The target is cysteine desulfurase from Oenococcus.

Target sequence: MAFENTVLVRGDQGYRISPEIKAFTLRDLGFALNNAGAFVQTNMLEPEKGFSASRKLKITFTKDLTAFKISLLSGNEAINIDIFSNPKDKVLVEQYRFFMKQLIDRKVIETIS

Starting binder sequence: SEEVARLKALIKFMKVMIKALKKMLRKVRARVAAGLPPESEDEITPTEGIRMIGFAQRQLRFLQAALAAQ

In silico complex, binder last:
Amino acid sequence: MAFENTVLVRGDQGYRISPEIKAFTLRDLGFALNNAGAFVQTNMLEPEKGFSASRKLKITFTKDLTAFKISLLSGNEAINIDIFSNPKDKVLVEQYRFFMKQLIDRKVIETIS
Amino acid sequence: SEEVARLKALIKFMKVMIKALKKMLRKVRARVAAGLPPESEDEITPTEGIRMIGFAQRQLRFLQAALAAQ
């Protein structure tokens, strides 16, 4: 996945970076700079499995806040996954929507549709 | 009620997540203390772990307050 200003999450919808985005807000929401200098938040969707095994929602912003990625990842983070098609994943979708709502409410991202 | 059940489920979810994050942070700190480099550029840093835990704890507090207001 490349960094983009507008990201389509397959099986969900499109999002764009809010013009009101601020680094302070990202830090307050639990983002931190990684070794590559990007702002990263990683959320476990199955925390009972532990960090390594849990499927994850990973959201990364470039340091200048002009582009981002939204990744739904397997436990080892090697594979992009789909949580939207299988009814057994309903709880993961609920957790995903909870995290996305926090970003929308704090004017970090906006829905396109 | 359905909202009370939903809030209780989210609170449980957040408590389990905080415990898992603290376990991961201990692992990462032990690696740093041993003088080992991060396994990759994408490996969680101690700073990332601390911020993730702080956010999760704040969300837990908000959820507990919302439940108490029911």

All structures and binding effects described here are computed, not measured.

## Mutant 1: M24E

Met24, on the binder's first helix, rests against target Phe51. Which way does affinity move with M24E?

Upward, according to the prediction. Glu24 still lies against Phe51, so the contacts do not explain the gain, though a charged tip may suit a partly exposed position. This mutant replaces the starting sequence as the template, the best design so far, on which further mutations are made.

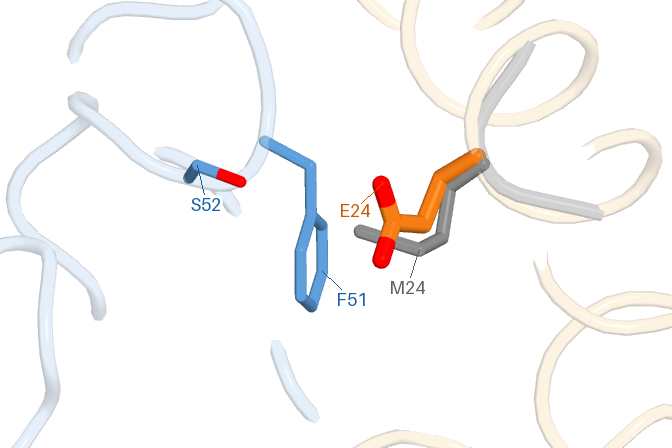
M24E beside target Phe51 and Ser52, with the old side chain in gray, the new one in orange and target residues in blue. These views use one predicted model apiece and draw its polar contacts as dashes; some don't hold up in repeat predictions, and the text doesn't count them.

## Mutant 2: E48H and Q59H

On the binder's second helix, Glu48 touches target Ala32 and Gln59 hydrogen-bonds to target Gln102. True or false: relative to the template, E48H with Q59H would favor binding.

False; the pair is predicted to disfavor it. His48 keeps Ala32 and adds a hydrogen bond to the backbone of target Val40, while His59 trades its bond for contact with target Phe98. Binder Met17 and Phe55 lose target Met44 and Phe99, respectively, which may outweigh the gains. The template stays.

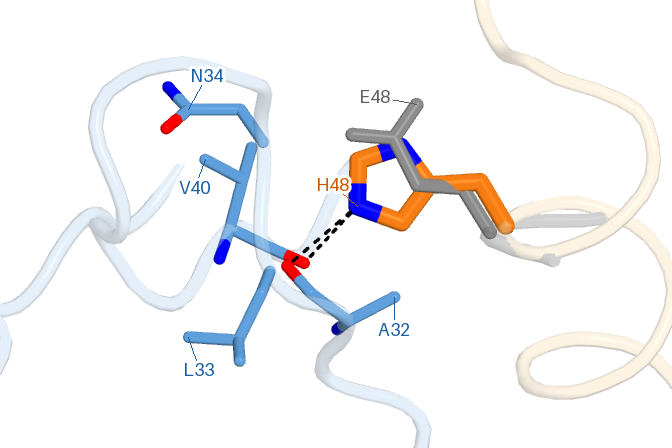
E48H with target Ala32, Leu33, Asn34 and Val40.

## Mutant 3: R51W

Binder Arg51, on the second helix, lies across target Gly30, Phe31 and Ala32 and meets the like-charged Arg27. Could R51W weaken the interaction?

Yes, it is expected to. Trp51 removes the charge conflict but touches only Arg27, and binder Phe55 loses target Phe99. The bulky, rigid ring probably fits this stretch poorly, and the mutation is dropped.

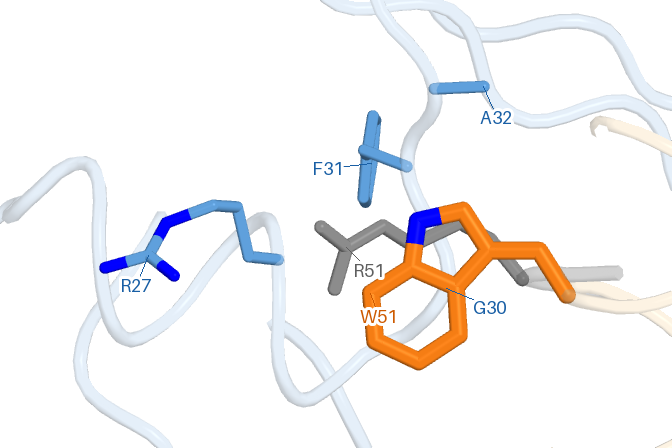
R51W with target Arg27, Gly30, Phe31 and Ala32.

## Mutant 4: F13L and R51K

Phe13, on the binder's first helix, sits among target Pro47, Gln95 and Phe99, while binder Arg51 covers target Arg27 and Gly30 to Ala32. Would a mutant with F13L and R51K bind better or worse than the template?

Far worse, as modelled. Leu13 no longer reaches Phe99, Lys51 keeps only Gly30, and binder Phe55 also loses Phe99. Thinner packing on both helices at once may be responsible, but neither mutation can be blamed alone. Both are discarded.

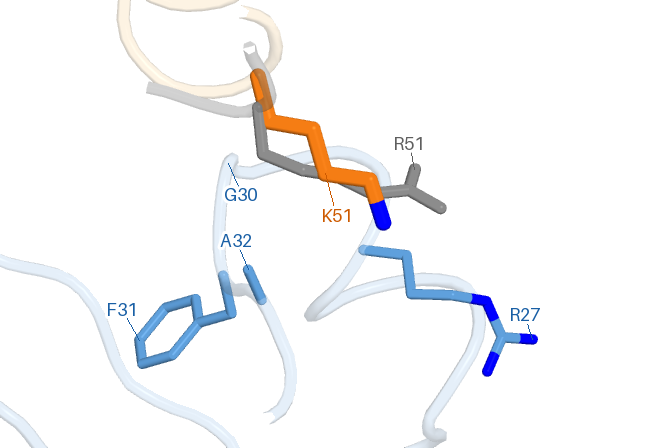
R51K beside target Arg27, Gly30, Phe31 and Ala32.

## Mutant 5: V16A and R58Y

Val16, on the binder's first helix, touches target Pro47 and Glu48. Arg58, on the second, holds target Asp28 through a salt bridge and a hydrogen bond to its backbone. Does the mutant carrying V16A and R58Y lose affinity?

Yes, predicted affinity falls. Ala16 reaches only Pro47, Tyr58 finds no lasting partner, and binder Met17 and Phe55 both lose target Phe99. Giving up a positive group beside Asp28 plausibly contributes. The template is unchanged.

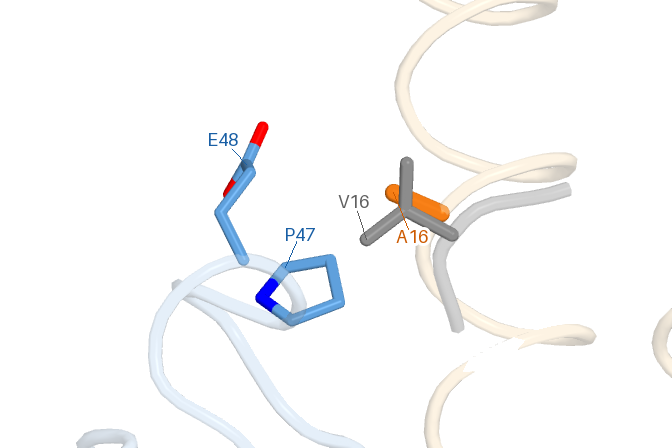
V16A with target Pro47 and Glu48.

## Mutant 6: L10E and R51V

Leu10, on the binder's first helix, leans on target Phe98, and binder Arg51 spans target Arg27 and Gly30 to Ala32. Where does affinity go with L10E and R51V?

Downward, in the computation. Glu10 still meets Phe98, Val51 keeps Gly30 and Ala32, and binder Phe55 loses target Phe99. A carboxylate is probably a poorer partner than leucine for this aromatic patch, although its effect is not isolated. Neither mutation is kept.

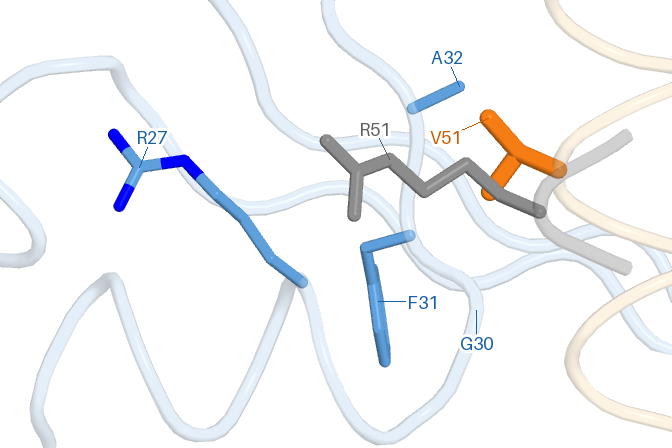
R51V near target Arg27, Gly30, Phe31 and Ala32.

## Mutant 7: R58Q and Q59H

Binder Arg58 pairs with target Asp28, and its neighbor Gln59 bonds to target Gln102. True or false: R58Q with Q59H would improve on the template.

False; weaker binding is predicted. Neutral Gln58 only grazes Asp28, and His59 moves against target Phe98, which binder Leu10 no longer touches. The loss of polar links at adjacent positions is a likely cause. The template holds.

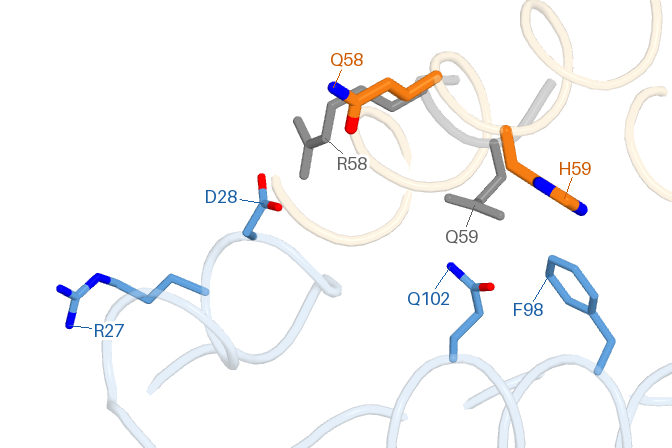
R58Q and Q59H with target Arg27, Asp28, Phe98 and Gln102.

## Mutant 8: V16F and K27Y

On the binder's first helix, Val16 contacts target Pro47 and Glu48, and Lys27 just brushes target Ser52. Could V16F with K27Y weaken the interaction?

Yes, the modelled interaction is weaker. Phe16 has the same partners as valine, Tyr27 makes no stable contact, and binder Met17 loses Pro47. The larger ring at 16 may crowd its neighbor, though removing the lysine could also matter. Both mutations are set aside.

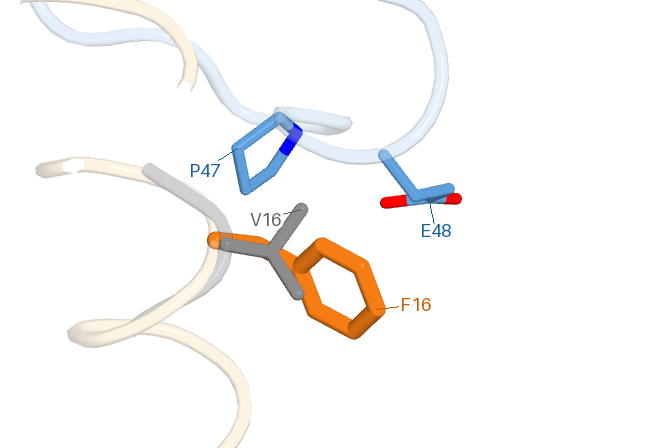
V16F beside target Pro47 and Glu48.

## Mutant 9: E48D and F55L

On the binder's second helix, Glu48 meets target Ala32, and Phe55 lies against target Leu29, Gly30 and Phe99. Would E48D with F55L bind better or worse than the template?

Worse, the prediction says. Asp48 and Leu55 both merely skim the target. Binder Ala20 gains target Pro47, but binder Met17, Asp42 and Ile44 lose target Phe99, Glu77 and Phe51, respectively. Together these replacements seem to loosen the wider fit, and they are not kept.

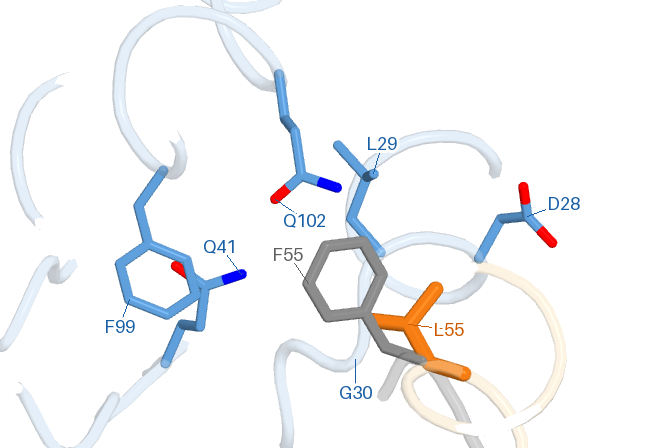
F55L with target Asp28, Leu29, Gly30 and Phe99.

## Mutant 10: D42H and Q59N

Asp42, in the binder's loop, touches target Glu77, another negative residue, while binder Gln59 bonds to target Gln102. Does the mutant with D42H and Q59N lose affinity?

No, it makes a large predicted gain. His42 hydrogen-bonds to Glu77, and Asn59 settles against target Phe98. Binder Met14 takes over target Phe99 from Met17, and binder Ala20 reaches target Pro47. Replacing repulsion with a hydrogen bond is an appealing explanation, but the mutations share the credit. This becomes the template.

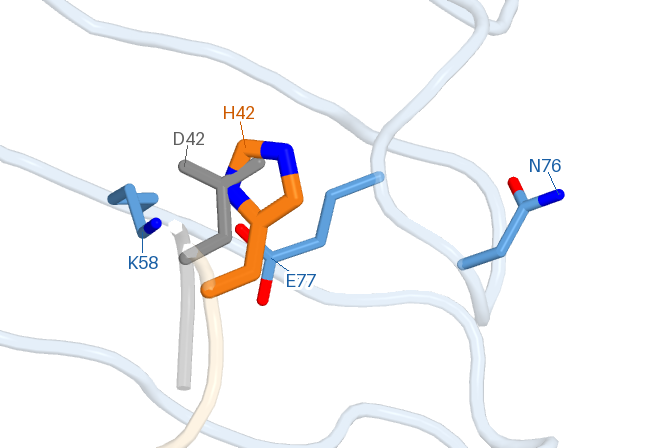
D42H with target Lys58, Asn76 and Glu77.

## Mutant 11: M17L and R51M

Met17, on the binder's first helix, contacts target Met44 and Pro47, and binder Arg51 now touches target Arg27, Gly30 and Ala32. In which direction do M17L and R51M move affinity?

Nowhere; the computed affinity stays about level. Both new side chains keep their predecessors' partners, suggesting that similar nonpolar packing serves equally well. Removing the positive charge near Arg27 brings no evident benefit in this pairing, and the template remains.

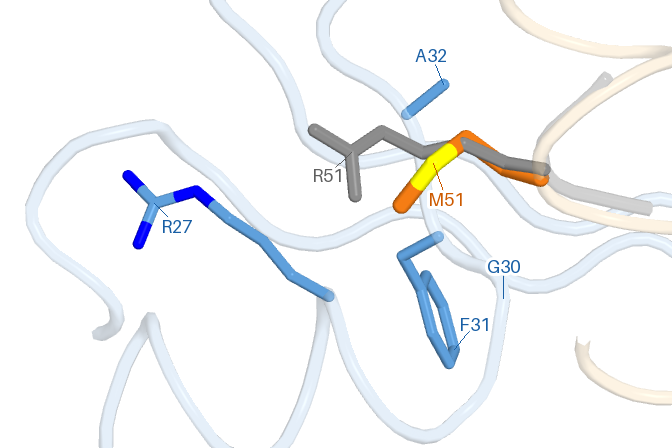
R51M alongside target Arg27, Gly30, Phe31 and Ala32.

## Mutant 12: A9R and I44P

Ala9, on the binder's first helix, has no regular partner on the target, and Ile44, in the loop, touches target Phe51. True or false: A9R with I44P would favor binding.

True, by prediction. Arg9 forms a salt bridge with target Glu94, and Pro44 keeps Phe51. Binder Leu10 adds target Gln95, binder Met52 shifts from target Thr42 to Phe51, and binder Phe55 loses target Gln102. The new charge pair, a stiffer loop or both may help. The two mutations join the template.

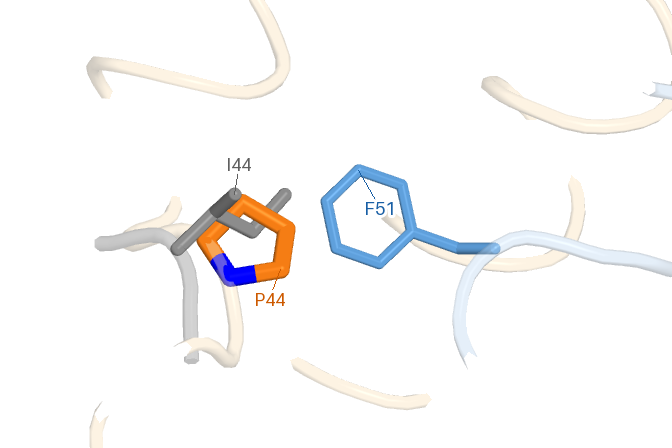
I44P beside target Phe51.

## Mutant 13: F13S and R51G

Binder Phe13 nestles among target Leu45, Pro47, Gln95 and Phe99, and binder Arg51 meets target Arg27, Gly30 and Ala32. Could F13S with R51G weaken the interaction?

Unlikely; it is predicted to stay similar. Ser13 hydrogen-bonds to Gln95, while Gly51 hardly reaches Gly30. Binder Met17, Leu21 and Met52 gain target Phe99, Phe51 and Thr42, respectively, as binder Ala20 and Phe55 lose target Pro47 and Gly30. The new bond and repacking may offset the missing bulk. The template is retained.

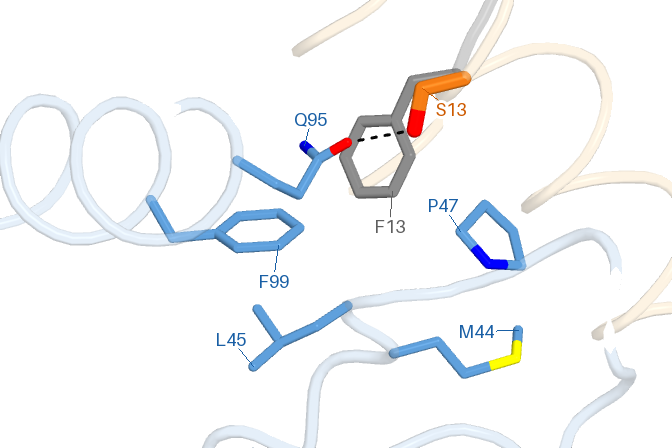
F13S with target Leu45, Pro47, Gln95 and Phe99.

## Mutant 14: R51I and F55N

Binder Arg51 still touches target Arg27, Gly30 and Ala32, and one helical turn away Phe55 contacts target Leu29, Gly30 and Phe99. Would R51I with F55N bind better or worse than the template?

Better, as computed. Ile51 keeps Gly30 and Ala32 without the charge conflict, and Asn55 keeps Leu29 and Gly30. Binder Leu10, Arg58 and Phe62 gain target Glu94, Leu29 and Gln102, respectively, though binder Glu48 loses Ala32. The smaller pair may let the helix seat more favorably. Both mutations are carried forward.

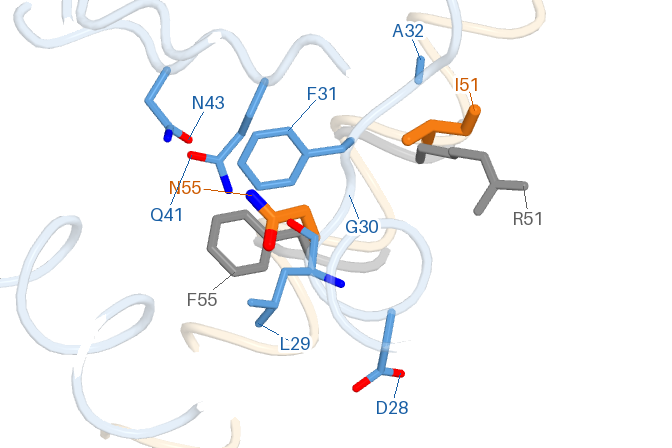
F55N and R51I with target Leu29, Gly30, Phe31 and Ala32.

## Mutant 15: M52Y

Met52, on the binder's second helix, rests on target Phe51. Does the M52Y mutant lose affinity?

No, predicted affinity is preserved. Tyr52 leaves Phe51 to touch target Thr42 and hydrogen-bond to it. This looks like an even trade, and the template keeps methionine.

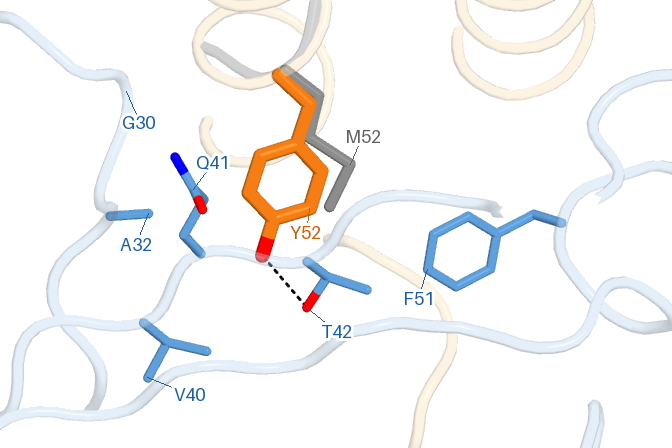
M52Y with target Val40, Gln41, Thr42 and Phe51.

## Mutant 16: F13L and R58K

Binder Phe13 contacts target Leu45, Pro47, Gln95 and Phe99, while binder Arg58 touches target Leu29 and bonds to the backbone of Asp28. Which way does affinity move with F13L and R58K?

Neither way; it is expected to stay put. Leu13 keeps only Pro47 and Gln95, but Lys58 retains the backbone bond and adds a salt bridge to Asp28. Binder Asn55 bonds to the backbone of Leu29, binder Met14 gains target Phe98, and binder Ala20 moves from target Pro47 to Met44. These contacts may compensate, and the contrast with mutant 4 suggests that F13L must be judged in context. The template stands.

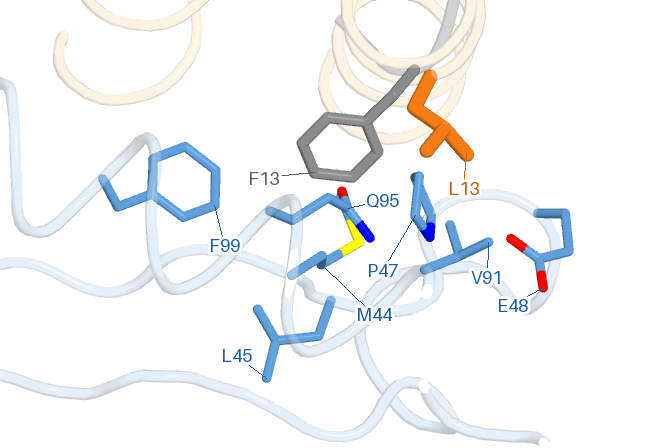
F13L among target Leu45, Pro47, Gln95 and Phe99.

## What this target wants from a binder

The best design overall is mutant 14, which carries A9R, M24E, D42H, I44P, R51I, F55N and Q59N and is predicted to bind far better than the start.

Final binder sequence: SEEVARLKRLIKFMKVMIKALKKELRKVRARVAAGLPPESEHEPTPTEGIIMIGNAQRNLRFLQAALAAQ

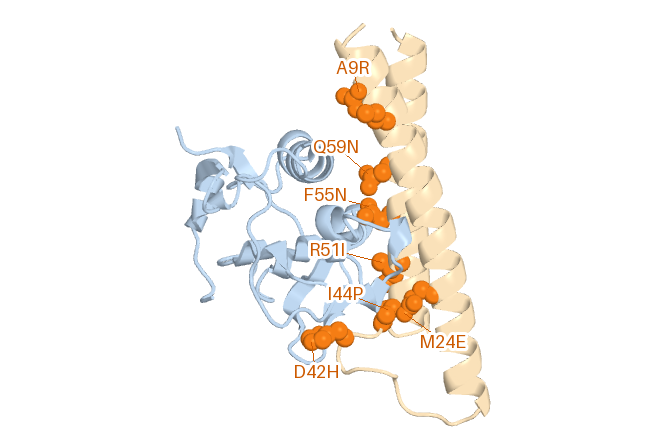
The whole final complex, with the target in pale blue, the binder in pale orange and side chains that differ from the start as orange spheres.

The predictions favor a largely nonpolar binder face. Leu10, Phe13, Met14, Phe62 and Leu63 cover the target's Phe98 and Phe99, while binder Val16, Met17, Ala20 and Leu21 cover target Met44 and Pro47. Position 13 can be smaller in some combinations.

Around that face, they favor complementary polar groups on the binder: arginine at 9 for target Glu94, histidine at 42 for target Glu77, and arginine or lysine at 58 for target Asp28. Binder Glu24 and Pro44 suit target Phe51, compact Ile51 and Asn55 suit the target's Leu29 to Ala32 stretch, and binder Asn59 suits target Phe98. Of the retained mutations, only M24E is tested alone.

The predictions disfavor tryptophan at binder position 51. On evidence from paired mutations only, they also argue against glutamate at 10, alanine or phenylalanine at 16, leucine at 55, an uncharged residue at 58 and histidine at 59.